User: The target is a YqcC family protein from Pseudomonadota: MRHREEIILQITDAIEGELRRLELWELHTPAPEALLSEQPFCFDTLTFTQWLQWIFLVRVRKTITNGLPLPTRSDIHPLAEHVFADLDFDSAALLKSIKRFDRAISQSPDDTGSP

The starting binder is a nanobody, numbered sequentially along its chain: QVQLVESGGGLVQAGGSLRLSCAASGRTSSIYAMGWFRQAQGKEREFVATIRLSDDTTYYTNSVKGRFTISRDDATNTVYLQMNSLKPEDTAIYYCAASTDKFMLFVWDLDNYDYWGQGTQVTVSS

Expert: Every structure and outcome discussed here is a computed prediction, not an experimental measurement.

User: Quick sanity check on the binder substitutions F103E/W108Y: predicted gain, loss, or wash?

Expert: A large predicted loss. In the starting CDR3, F103 rests against target P40, while W108 lies against target R59, K62, T63 and L68 and hydrogen-bonds to T63. The variant cannot be placed reliably on the target. Disturbing these aromatic contacts is a plausible cause, but the trial cannot divide the blame between the substitutions. The starting design remains the parent, the best so far.

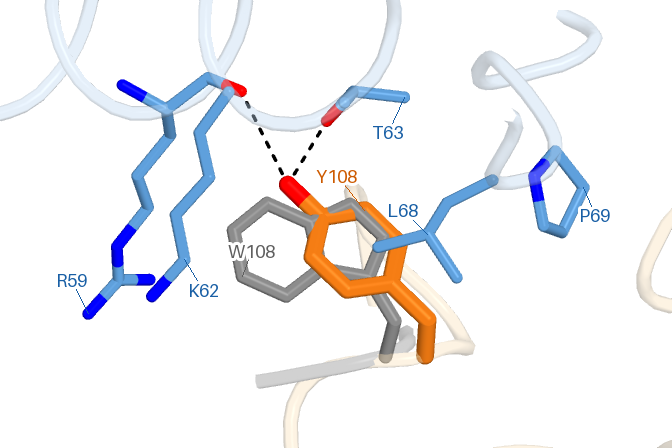
W108Y is shown with the old side chain gray, the new one orange, and target R59, K62, T63, L68 and P69 blue. Each close-up shows one of several predicted models, with close polar atoms joined by dashes; the discussion ignores those that don't recur across predictions.

User: True or false: T57V would boost the binder's predicted affinity.

Expert: False; predicted affinity stays about level, and the parent is kept. This CDR2 residue only grazes target T72, whether threonine or the similarly sized valine, so its hydroxyl seems to contribute little.

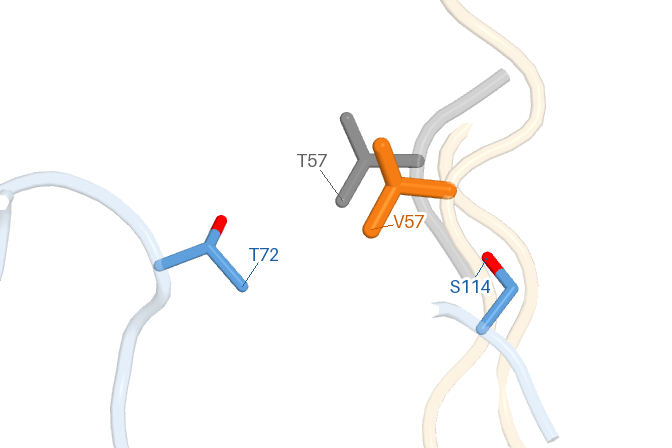
T57V is shown with target T72 and S114.

User: Explain what L105I/F106Y does to modelled binding.

Expert: It severely impairs modelled binding. In the parent's CDR3, L105 meets target W51 and P71, and F106 sits against target R59, V60 and P71. No dependable pose emerges for the variant. Branching near the backbone or an added hydroxyl might fit this largely nonpolar patch poorly, but neither substitution is tested alone here.

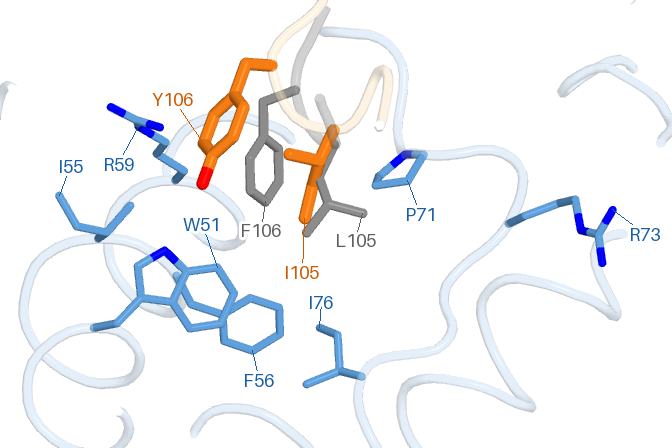
L105I/F106Y is overlaid on the parent's pose, with target residues including W51, F56, R59 and P71.

User: Is F103L a predicted gain, loss, or wash?

Expert: A predicted loss. The leucine touches target F41, whereas the phenylalanine touches P40, and binder F106 loses its contact with target P71. The ring at 103 may help hold CDR3 in place in a way that a smaller hydrophobic side chain does not.

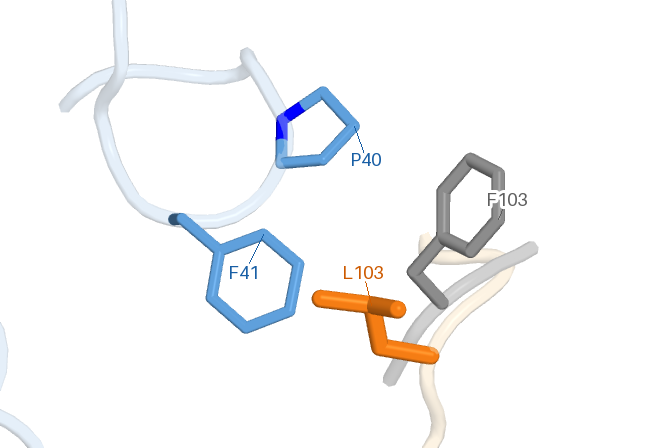
F103L is shown with target P40 and F41.

User: True or false: F106T would raise the computed affinity.

Expert: False; computed affinity falls sharply. The parent's ring spans target R59, V60 and P71, and with threonine the binder has no trustworthy placement. A short, polar side chain probably cannot cover that surface.

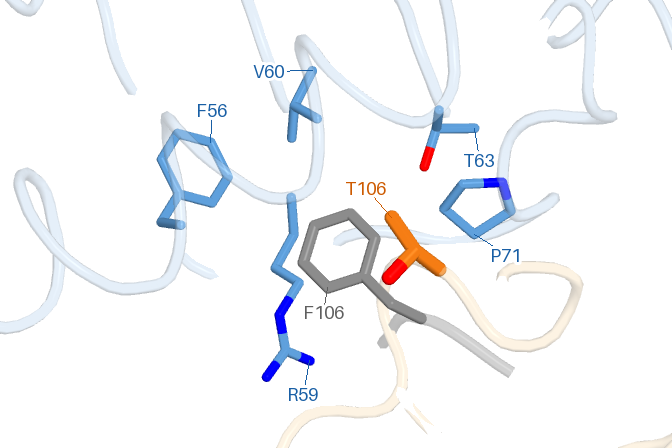
F106T is shown with target F56, R59, V60, T63 and P71.

User: What is W108K expected to do to binding?

Expert: It greatly weakens predicted binding, leaving the pose uncertain. Lysine lacks the broad ring that lies across target R59, K62, T63 and L68. It would also bring a positive charge near R59 and K62, which may add repulsion.

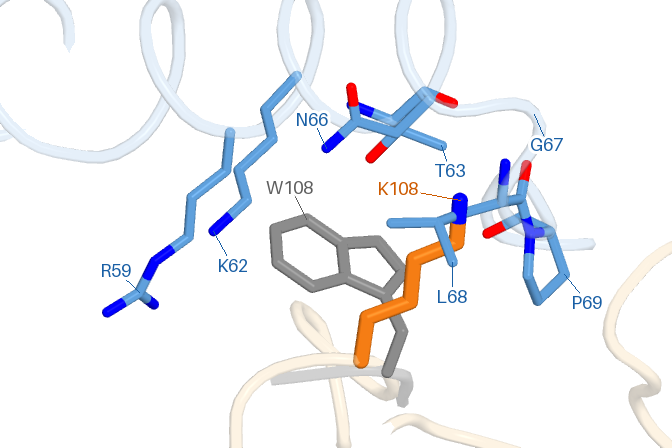
W108K is overlaid on the parent's pose, with target residues including R59, K62, T63 and L68.

User: And W108L in the predictions: gain, loss, or wash?

Expert: A large predicted loss, again without a reliable pose. Leucine is uncharged, so repulsion cannot be the whole story at this position. Tryptophan's flat surface, its hydrogen bond to target T63, or both appear to matter.

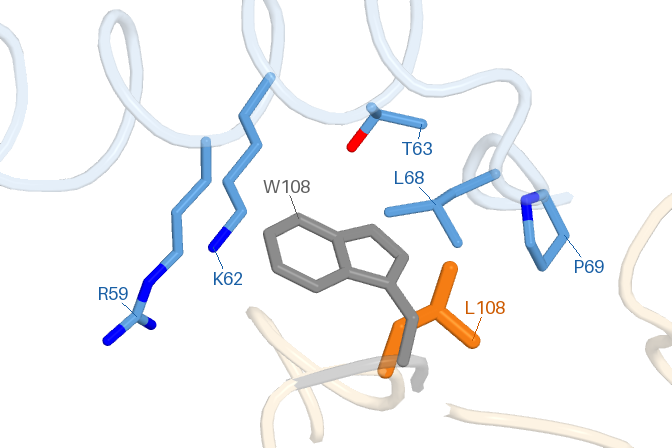
W108L is overlaid on the parent's pose beside target R59, K62, T63, L68 and P69.

User: True or false: V107T/D111E would improve predicted affinity.

Expert: False; predicted affinity drops steeply. In the parent's CDR3, V107 only brushes target P69, and D111 scarcely reaches target L36. The variant has no settled pose. Such light contacts do not explain so large an effect, and either substitution could be responsible.

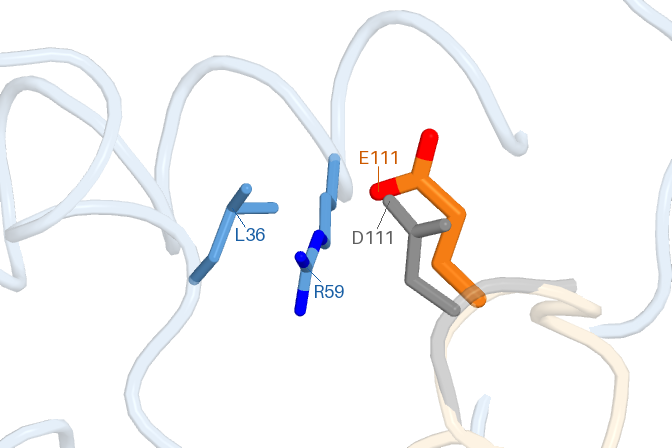
D111E is overlaid on the parent's pose beside target L36 and R59.

User: Explain how L105M/N112G affects computed binding.

Expert: It enhances computed binding, and this variant becomes the parent. M105 keeps leucine's contact with target P71 but gives up W51, and binder framework residue N62 loses a hydrogen bond to the backbone of target G67. CDR3 position 112 has no consistent target contact before or after. The contacts do not account for the gain. A flexible methionine or a freer glycine backbone might help the loop settle, but neither can be credited alone.

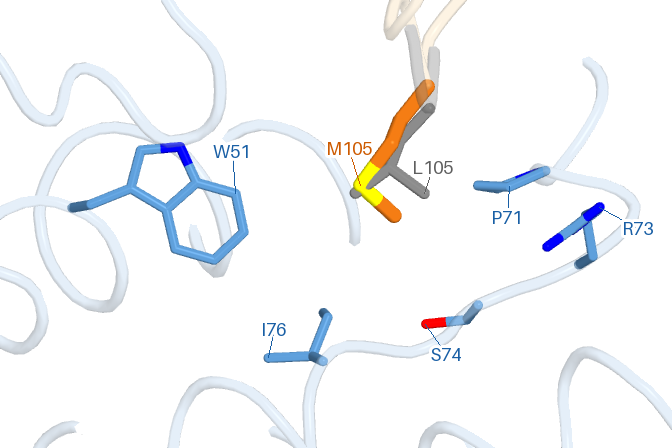
L105M is shown with target W51, P71, R73, S74 and I76.

User: Quick check on D109E: predicted gain, loss, or wash?

Expert: A predicted gain, carried into the parent. In CDR3, D109 already forms a salt bridge with target R59. Glutamate keeps that bridge and also nestles against the arginine, so its extra methylene probably allows a closer fit with the same charge.

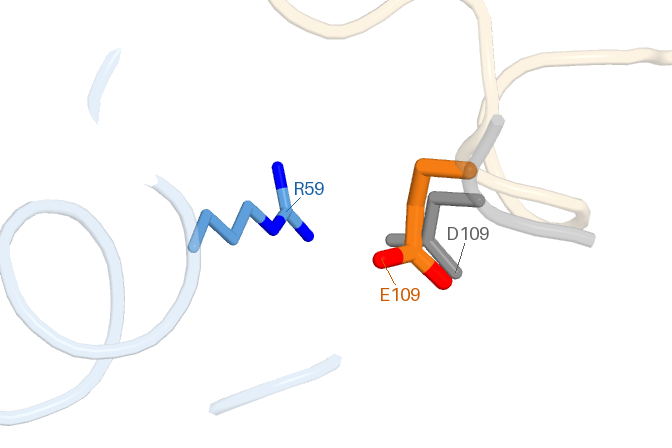
D109E is shown with target R59.

User: True or false: D101R would boost the binder's modelled affinity.

Expert: True, modelled affinity goes up, and the substitution joins the parent. Binder D101, in CDR3, makes no lasting target contact, whereas arginine lies against target E38 and forms a salt bridge with it. A long, positive side chain seems well matched to that acidic loop residue. Elsewhere, binder T61 gains a hydrogen bond to the backbone of target G67, and binder M105 gains packing against target F56 and F101, which may also contribute.

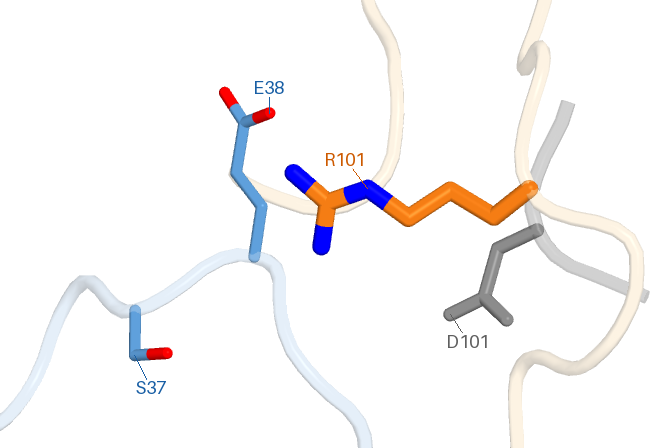
D101R is shown with target S37 and E38.

User: Explain what I31L does to predicted binding.

Expert: It leaves predicted binding essentially unchanged, so the parent keeps I31. Neither side chain engages the target consistently from this CDR1 position, which probably explains the indifference.

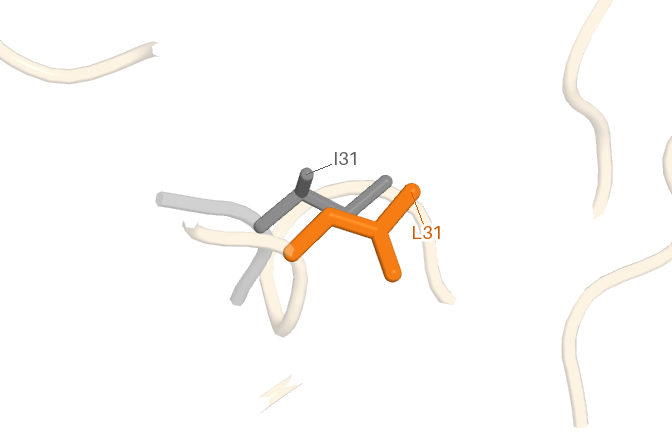
I31L is shown with no target residue close enough to draw.

User: Does R101E come out as a computed gain, loss, or wash?

Expert: A computed loss, so R101 stays. The packing and salt bridge with target E38 disappear, and glutamate finds no stable partner. Both acidic residues tried here fail to engage E38, supporting the inference that charge pairing helps.

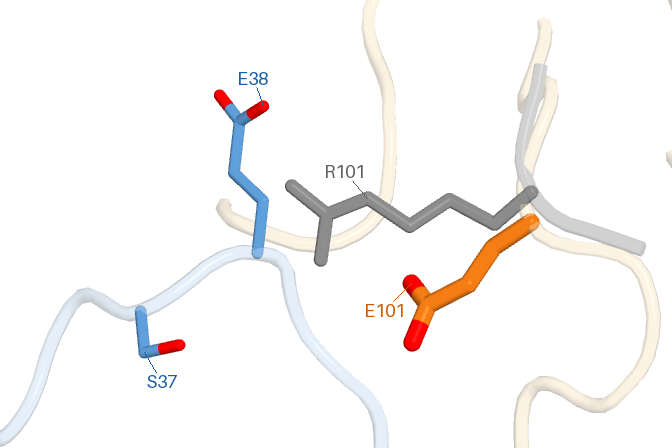
R101E is shown with target S37 and E38.

User: True or false: W108A would increase the expected affinity.

Expert: False; expected affinity goes down, and W108 stays. Tryptophan in this parent covers target R59, K62, T63, L68 and P69 and hydrogen-bonds to T63, while alanine reaches only L68. Binder E109 switches its salt bridge from target R59 to K62, binder D111 pairs with R59, and binder T61 loses its hydrogen bond to target G67.

The penalty is milder than for lysine or leucine, but the parent differs. Its added contacts may cushion the loss of the ring, so this does not show that alanine is the better replacement.

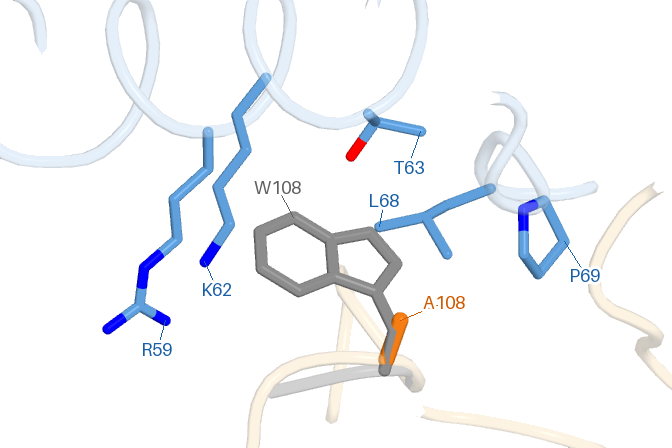
W108A is shown with target R59, K62, T63, L68 and P69.

User: What does G112L do to modelled binding?

Expert: It leaves modelled binding about the same, and the parent keeps G112. Neither residue holds a contact with the target. Tolerance of leucine suggests that glycine's backbone freedom is not essential here.

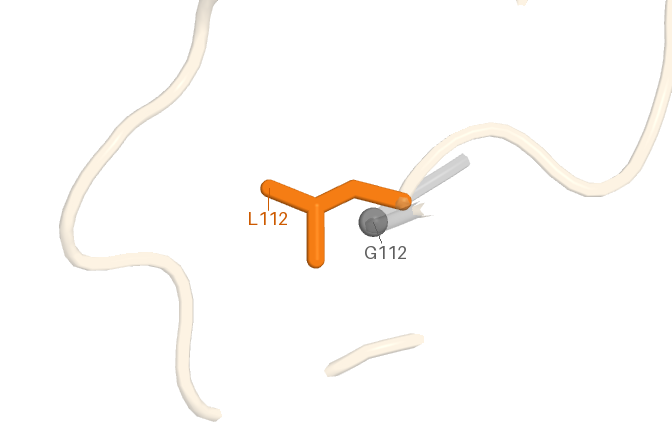
G112L is shown with no target residue near enough to draw.

User: Which design is best overall?

Expert: The one carrying D101R/L105M/D109E/N112G, predicted to bind far better than the start and with a confidently modelled interface: QVQLVESGGGLVQAGGSLRLSCAASGRTSSIYAMGWFRQAQGKEREFVATIRLSDDTTYYTNSVKGRFTISRDDATNTVYLQMNSLKPEDTAIYYCAASTRKFMMFVWELDGYDYWGQGTQVTVSS

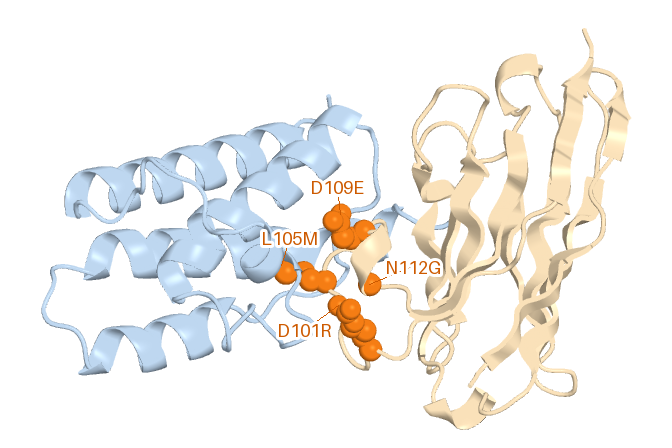
The whole final complex is shown with the target pale blue, the binder pale orange, and side chains that differ from the start as orange spheres.

User: What does this target want from a binder?

Expert: The predictions favor a CDR3 that combines aromatic packing with complementary charges. They prefer phenylalanine at binder 106, against target R59, V60 and P71, and tryptophan at 108, spanning the helix around target T63 and the adjoining loop. Phenylalanine also beats leucine at binder 103, although its P40 contact is absent from the final interface. Methionine at 105 fits among target F56, P71, I76 and F101, though its benefit is never separated from N112G.

Around that core, the favored charges are arginine at binder 101 for target E38 and glutamate at binder 109 for target R59. Binder F47, Y59, T61 and N62 add contacts along the target loop from G67 to T72, but no trial tests them.

The predictions argue against shrinking the aromatics, placing an acid at binder 101, or making the seemingly conservative pairs L105I/F106Y and V107T/D111E. The single substitutions tried at binder 31, 57 and 112, which have little or no target contact, offer no predicted advantage.